# Antibody mutations against a Knr4/Smi1-like domain-containing protein

The target is a Knr4/Smi1-like domain-containing protein from Cyanophyceae.

Target sequence: MFTKKLLPCTQEQVCCLEQRFGLTFPVAYQEFLLWGGICAGGLFEGSNCFYKSLPELRQGAEELLNRDEFPELLPEDAFVFLIHQGYIFWFFRTSEGDDPPVYGYEEGAAPIPYTSVPFKKLSSSFSKFLAELLEEEVGVRKRLQE

Starting antibody Fv, numbered sequentially along each chain: VH: EVQLQQSGPELVQPGASVKISCKTSGYIKISPYKHWVKQSHGKSLEWIGGIDAYDGEASYKQSFKDKATLTVDKSSSTAYMELNSLTSEDSAVYYCATLFLLYWGQGTLVTVSA VL: DILLTQSPAILSVSPGERVSFSCRASQSVRKKLHWFQQRINGSPRLLIEYASESKSGIPSRFSGSGSGTDFTLTINSVESEDIADYYCQQSYGSSVTFGSGTKLEIK

This is the structural model for those sequences.
Amino acid sequence: MFTKKLLPCTQEQVCCLEQRFGLTFPVAYQEFLLWGGICAGGLFEGSNCFYKSLPELRQGAEELLNRDEFPELLPEDAFVFLIHQGYIFWFFRTSEGDDPPVYGYEEGAAPIPYTSVPFKKLSSSFSKFLAELLEEEVGVRKRLQE
Amino acid sequence: EVQLQQSGPELVQPGASVKISCKTSGYIKISPYKHWVKQSHGKSLEWIGGIDAYDGEASYKQSFKDKATLTVDKSSSTAYMELNSLTSEDSAVYYCATLFLLYWGQGTLVTVSA
Amino acid sequence: DILLTQSPAILSVSPGERVSFSCRASQSVRKKLHWFQQRINGSPRLLIEYASESKSGIPSRFSGSGSGTDFTLTINSVESEDIADYYCQQSYGSSVTFGSGTKLEIK
């Protein structure tokens, strides 16, 4: 059974998150939260990236890096916005502007032994990243209808 | 439903090549890395290598560098492994797997016979 | 490459018995040792990761222990559905490697 609800955060919820984290979200990410911050119409199904999960994601990413003995720490200004099944996480840095680059980590994809492996830049901007994900989702749905 | 669907069994002659497919159902960008594993009859499992579907970069176990070639086709959500210069020692079941070996395809039997 | 040696090659036990599978690494893999079950005609199934962390949906009778070079998978009370081959796998080295396997048979 599949549900395709689209449920935004309210502006009060976005402000609550910002106060909780002691930061101001990039504009592009605020726009995502106000569009589908509680549910995104099937996008990211199976991932932890929505309102109720957000406070726990940085700790989850740090735990993954620790068990993997990854040599780099998350930057202090990193905001982890998605974890998938405990093997993958994505983040942006709040100091990198209002439409920041997106970075990722996937367990098992990095060279071993680790020496100095930076987090992989997945996109030059959050808005481009989201647009590419939405385009891929539309393509999948079109192929299923054919 | 099956999350990773592999192509069917292959019967091939020595010296030939074979290309095995692994189609991912669902959203490939979230879990882009695909691993490939060999299992000879009645034997243990051997990691062959992996490929990142996001940028097409592959890594290989040293013993498979001249045997296997990994590629991806993003438009079809399909990863491929090509095995060249086949000998009887290449007869095995070949698996694809994702999320660091959490999800596995059903396996593809390759039989190399004279 | 890090060699994983599993012993014994075959375990034959009665239903309800406790059974232990051994895996020894040729060098320390810290806690990066994982256990798989493979039933006849099936794909491998991840049971335990990081030596002792059970995956969701795995029966509680399965447990893992160890670190460094010596690791154990235990089935507290064997059931007929546990007939399978069991493999250890390490992710510490530059290449992933698997153990030789232990076949579990039920008398």

All structures and binding outcomes here are predictions from modelled complexes, not measurements.

## Design 1: heavy-chain Y54G

The heavy-chain Y54G variant should bind the target about as well as the starting design, our first template. In CDR-H2, Y54 rests against target L122, while glycine makes no lasting contact. Elsewhere, light-chain E53 gains a salt bridge to target R67. Either the ring contributes little or the new bridge offsets its loss. The template stays.

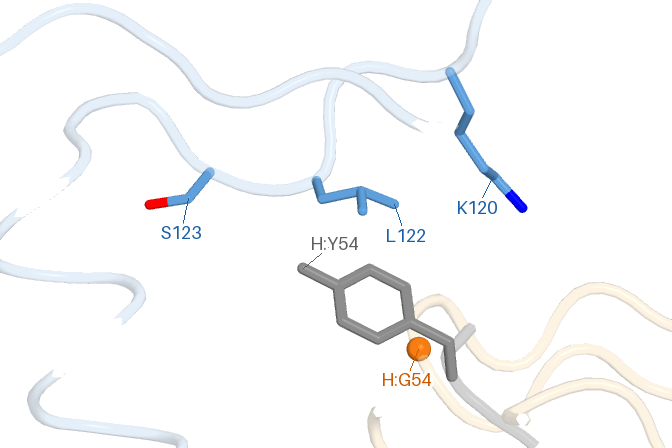
Heavy-chain Y54G near target K120, L122 and S123, with the old side chain in gray, the new in orange and target residues in blue. Here and below, any dashes link polar atoms that lie close in one sampled model; a bond that most other predictions lack is treated as absent in the text.

## Design 2: heavy-chain K29N / light-chain Y50E

Introduced into the template, heavy-chain K29N / light-chain Y50E produces a large predicted loss in binding. In the template, K29 of CDR-H1 lies against the target's helical L133 and E136. Y50 of CDR-L2 touches target R67 and E107 and hydrogen-bonds to the latter.

The variant cannot be placed reliably on the target, so its contacts are unknown. The paired mutations cannot be judged separately, and both are dropped.

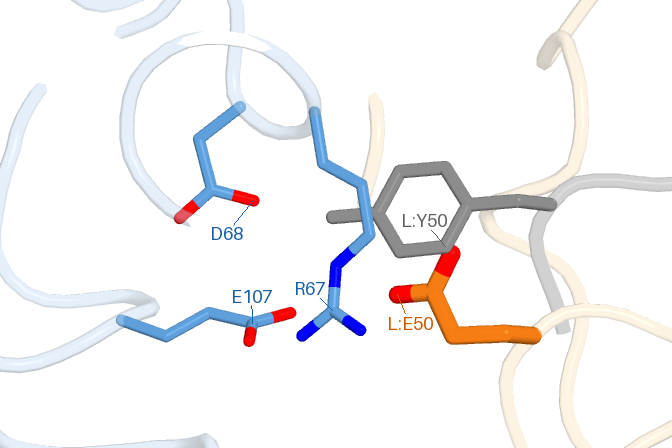
Light-chain Y50E with target R67, D68 and E107.

## Design 3: light-chain Y50I

In the light-chain Y50I variant, the antibody's predicted hold on the target is much weaker. Again no trustworthy pose emerges, but this time a single mutation is responsible. Isoleucine is hydrophobic, yet has neither a flat ring to lay against target R67 nor a hydroxyl for target E107. The site probably needs those features of tyrosine, and the template keeps Y50.

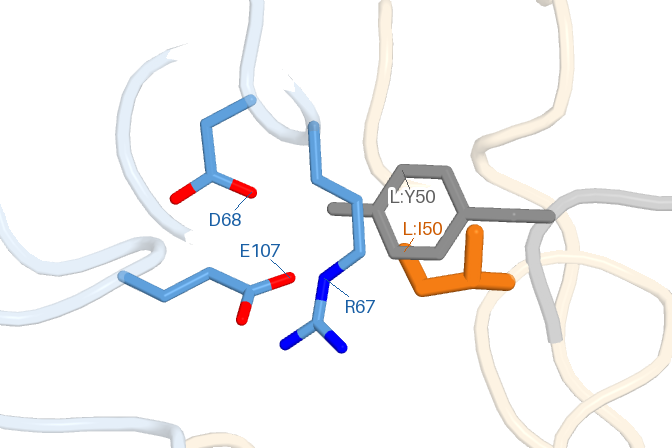
Light-chain Y50I with target R67, D68 and E107.

## Design 4: heavy-chain I28T / light-chain Y92R/G93R

Swap in heavy-chain I28T / light-chain Y92R/G93R and the antibody ends up a stronger predicted binder. In CDR-H1, I28 only grazes target E136, whereas threonine hydrogen-bonds to it. In CDR-L3, Y92 brushes target E69 and I112, and G93 brushes I112. Both new arginines form salt bridges with E69.

Heavy-chain S31 also gains a hydrogen bond to target E106, and light-chain Y50 one to R67. Light-chain K32 loses its contacts with target D68, and light-chain E49 its bridge to R67.

Giving acidic target residues polar or positive partners plausibly explains the gain, though no single mutation can take the credit. This design becomes the template.

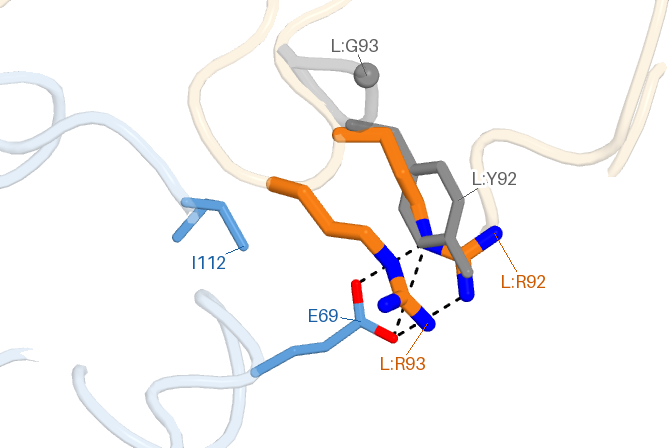
Light-chain Y92R/G93R with target E69 and I112, the old binder overlaid on the new pose.

## Design 5: heavy-chain Y33L / light-chain S94N

As a variant of the template, heavy-chain Y33L / light-chain S94N is predicted to be a weaker binder. Leucine keeps the backbone hydrogen bond from CDR-H1 position 33 to target E106, but leans on E106 instead of A109. In CDR-L3, S94 sits against target I112, while asparagine only skims A110 and Y114.

Heavy-chain Y27 gains a hydrogen bond to the backbone of target G42, evidently without making up the difference. A looser fit along the target loop holding A109 and I112 may be the cost, but either mutation could be responsible. Neither is kept.

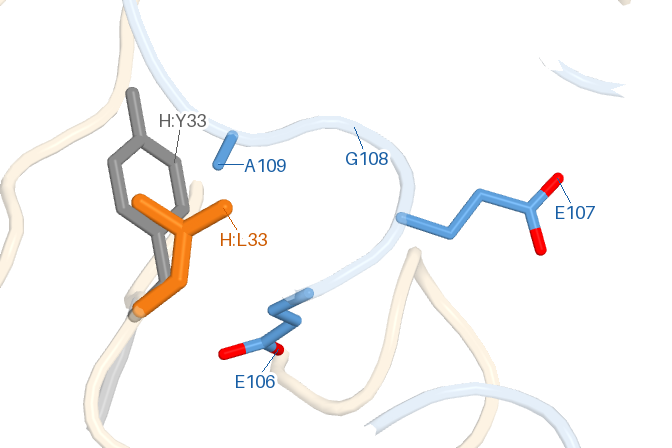
Heavy-chain Y33L with target E106, E107, G108 and A109.

## Design 6: heavy-chain Y33K/D55G

For the complex, heavy-chain Y33K/D55G is predicted to be a roughly affinity-neutral change. Like leucine, K33 keeps the backbone bond to target E106 and trades contact with A109 for E106. In CDR-H2, glycine gives up the salt bridge from D55 to target K120.

The pose also shifts. Heavy-chain K29 now meets target L43 and F44, and heavy-chain I30 meets L82. Meanwhile, heavy-chain T28, S31 and F100 lose their links to target E136, E106 and E107, respectively. These exchanges may cancel out. Y33 is apparently replaceable in this setting, but the template stands.

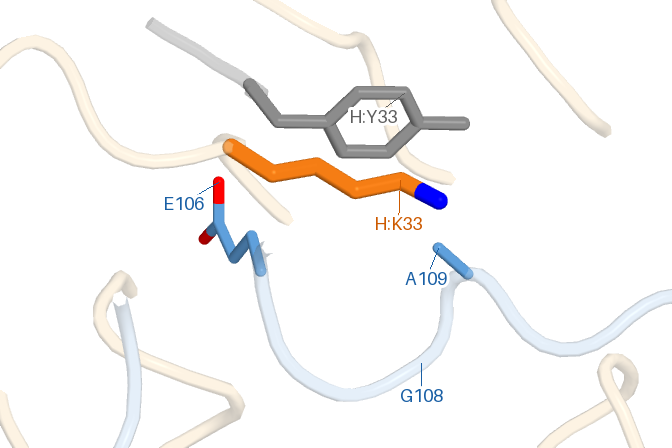
Heavy-chain Y33K with target E106, G108 and A109.

## Design 7: heavy-chain F100R

The heavy-chain F100R variant should bind the target more tightly than the template. In CDR-H3, F100 lies against target E107 and G108. Arginine lies along target Y87 and E107 and forms a salt bridge with E107. Light-chain E49 also settles against Y87.

Here the gain belongs to one mutation. Arginine probably suits the site because its long side chain preserves close contact while its charge complements the glutamate, which phenylalanine cannot do. This design is the new template.

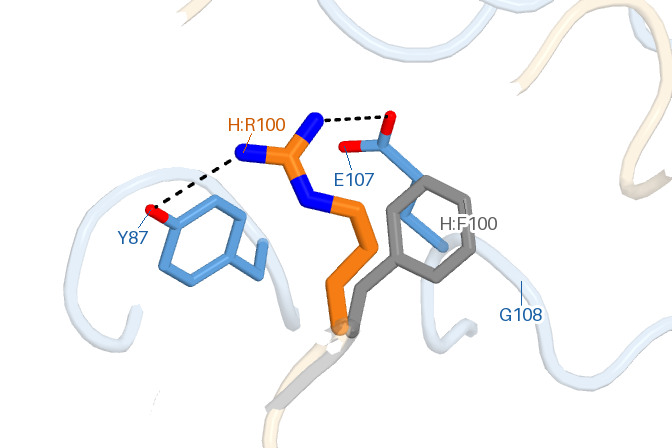
Heavy-chain F100R with target Y87, E107 and G108.

## Design 8: heavy-chain I30F

Introduced into the template, heavy-chain I30F produces essentially no net change in predicted binding. I30 of CDR-H1 nestles against H84 and W90 on the target's strands. Phenylalanine keeps both and reaches target F44 and L82.

Among its heavy-chain neighbours, K29 gains contact with target W90 and P32 with E106, but S31 loses its hydrogen bond to E106. The patch seems to accept either hydrophobic side chain without rewarding extra bulk. I30 stays.

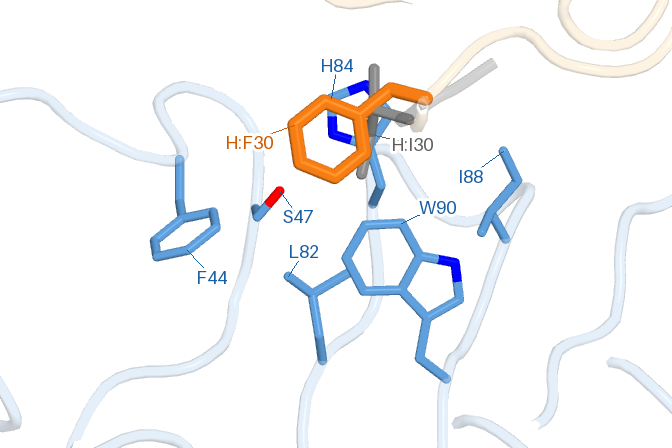
Heavy-chain I30F with target F44, S47, L82, H84, I88 and W90.

## Design 9: heavy-chain Y27F

In the heavy-chain Y27F variant, the modelled hold on the target is about the same. In the current template, this CDR-H1 tyrosine touches target E137. Without the hydroxyl, the ring lies against target L43 and F44 instead. One contact seems to substitute for the other, and the template keeps Y27.

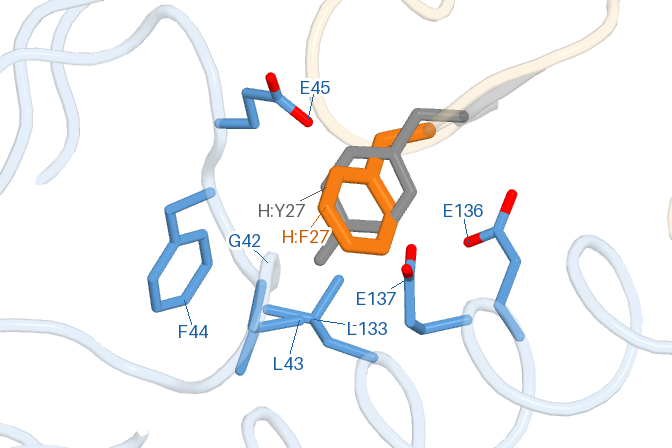
Heavy-chain Y27F with target G42, L43, F44, E45, L133, E136 and E137.

## Design 10: light-chain Y50K

Swap in light-chain Y50K and the antibody ends up a far weaker predicted binder. The template's Y50 rests against target R67 and hydrogen-bonds to both R67 and E107. Lysine loses these interactions and puts a positive charge beside R67. Heavy-chain W47 loses contact with target I112 and heavy-chain Y103 its hydrogen bond to Q85, while heavy-chain Y27 gains contact with F44.

Repulsion may contribute, but the isoleucine and glutamate variants also fare badly. The likelier common cause is the loss of a neutral, hydrogen-bonding ring between opposite charges. The mutation is dropped.

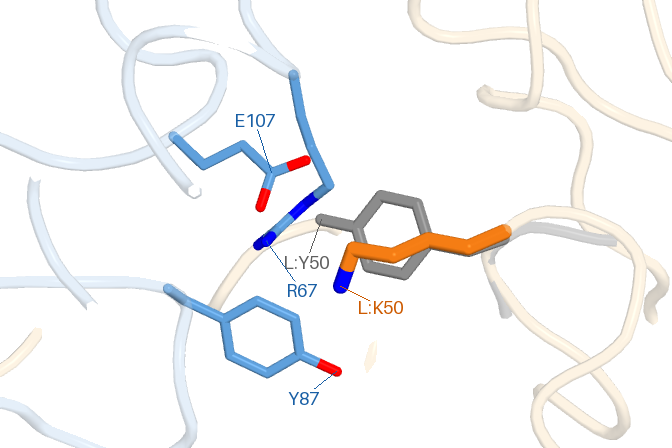
Light-chain Y50K with target R67, Y87 and E107.

## Design 11: heavy-chain S59I

As a variant of the template, heavy-chain S59I is expected to bind more weakly. S59 of CDR-H2 has only glancing contact with target P111 and I112. Isoleucine merely brushes P111, and heavy-chain W47 loses contact with I112. These small differences do not clearly explain the loss. The template keeps serine.

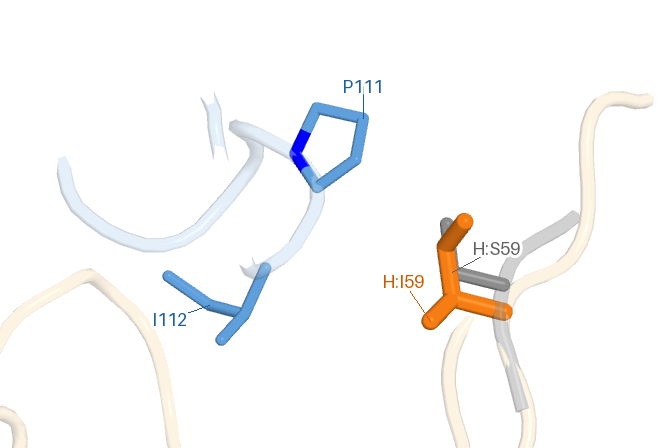
Heavy-chain S59I with target P111 and I112.

## Design 12: heavy-chain S31I / light-chain S94E

For the complex, heavy-chain S31I / light-chain S94E is predicted to be an affinity-enhancing change. In CDR-H1, position 31 trades a hydrogen bond to target E106 for nonpolar contact with H84 and I88. In CDR-L3, S94 touches target G108 in this template, whereas glutamate only grazes I112.

Heavy-chain Y54 gains contact with target F129, heavy-chain L99 meets Q85, and light-chain K32 recovers its hydrogen bond to the D68 backbone. Light-chain Y50 loses its hydrogen bond to target R67. Heavy-chain W47 again leaves target I112, so that contact appears dispensable.

Fuller coverage of the target's strands is a plausible reason for the gain, although neither mutation is tested alone. Both enter the template.

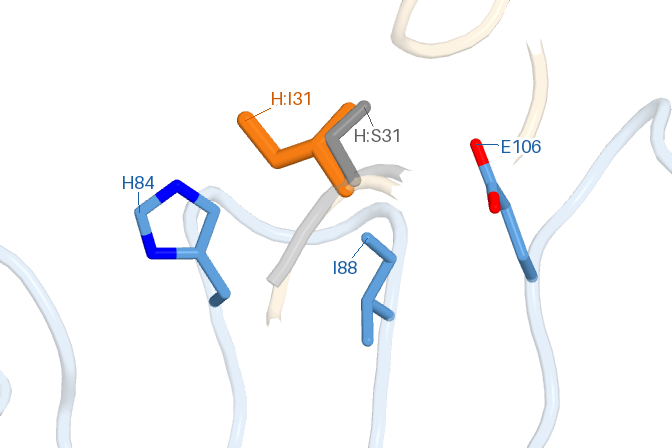
Heavy-chain S31I with target H84, I88 and E106.

## Design 13: heavy-chain K29Y/P32I/E57D

The heavy-chain K29Y/P32I/E57D variant should bind about as well as the template. In CDR-H1, K29 lies against target E132 and L133 and makes a backbone hydrogen bond with E136. Tyrosine retains only the L133 contact. I32 gains a backbone hydrogen bond with target E106, which proline hardly touches. Neither acid at CDR-H2 position 57 engages the target steadily.

Heavy-chain Y27 and I30 pick up target H84 and I88, respectively, while heavy-chain Y54 leaves F129. Gains and losses appear to balance, and none of these mutations is kept.

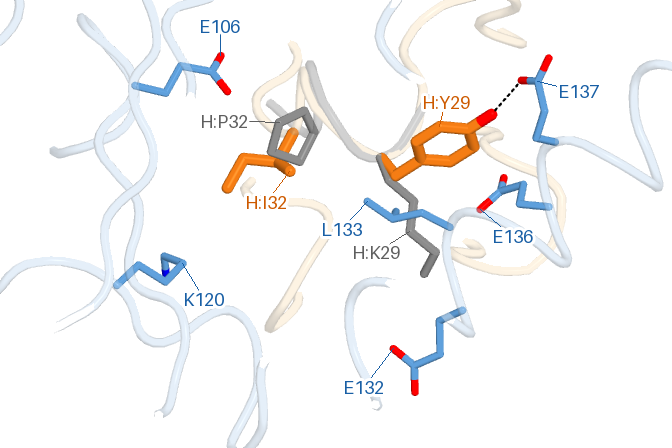
Heavy-chain K29Y/P32I with target E106, K120, E132, L133, E136 and E137.

## Design 14: heavy-chain A58T

Introduced into the template, heavy-chain A58T leaves predicted binding about unchanged. Neither side chain at this CDR-H2 position makes lasting contact with the target, which probably explains the indifference. Heavy-chain K29 loses its backbone hydrogen bond with target E136 at no evident cost. The template stays.

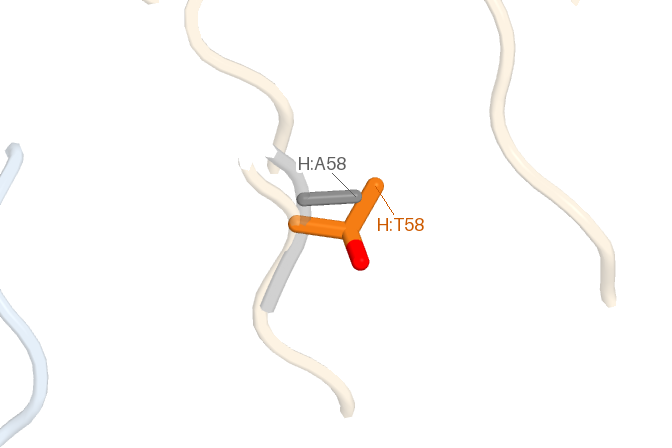
Heavy-chain A58T, with no target residue near enough to be drawn.

## What the target asks of a binder

The best design is Design 12, carrying heavy-chain I28T/S31I/F100R and light-chain Y92R/G93R/S94E. It is predicted to bind far better than the starting antibody, with a confidently modelled interface.

Final sequence: VH: EVQLQQSGPELVQPGASVKISCKTSGYTKIIPYKHWVKQSHGKSLEWIGGIDAYDGEASYKQSFKDKATLTVDKSSSTAYMELNSLTSEDSAVYYCATLRLLYWGQGTLVTVSA VL: DILLTQSPAILSVSPGERVSFSCRASQSVRKKLHWFQQRINGSPRLLIEYASESKSGIPSRFSGSGSGTDFTLTINSVESEDIADYYCQQSRRESVTFGSGTKLEIK

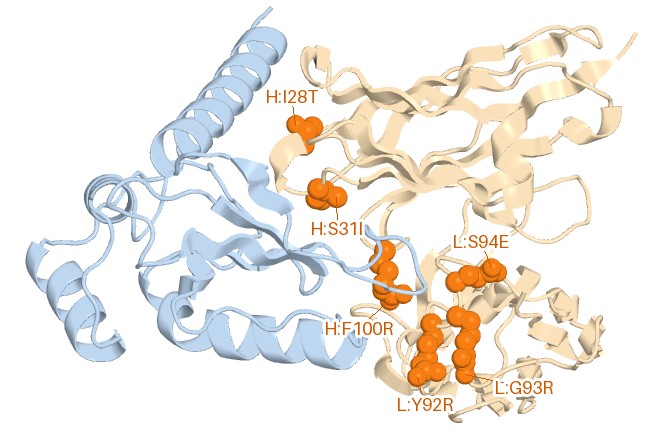
The whole final complex, with the target in pale blue, the binder in pale orange and side chains that differ from the start as orange spheres.

The predictions most clearly favor tyrosine at light-chain 50, against target R67 and E107, and arginine at heavy-chain 100, against target Y87 and E107.

They also favor positive side chains facing target D68 and E69, supplied in the final model by light-chain R30, K32 and R92. Light-chain R93 no longer shows its salt bridge there. Hydrophobic heavy-chain residues at 30, 31 and 99 suit the strand surface of target H84, Y87, I88 and W90, and a hydrogen-bond donor at heavy-chain 28 suits target E136. The support for heavy-chain T28 and I31 and light-chain R92 comes only from combined mutations.

Other polar contacts complete the interface. Heavy-chain D52 and D55 pair with target K120, and heavy-chain Y103 bonds to Q85. Light-chain E49 pairs with target R67 and, like light-chain K55, bonds to Y87.

Above all, the predictions argue against replacing light-chain Y50 with a charged or aliphatic residue. They also disfavor heavy-chain S59I and the pair heavy-chain Y33L / light-chain S94N, and they show no reward for extra bulk at heavy-chain 30 or 58.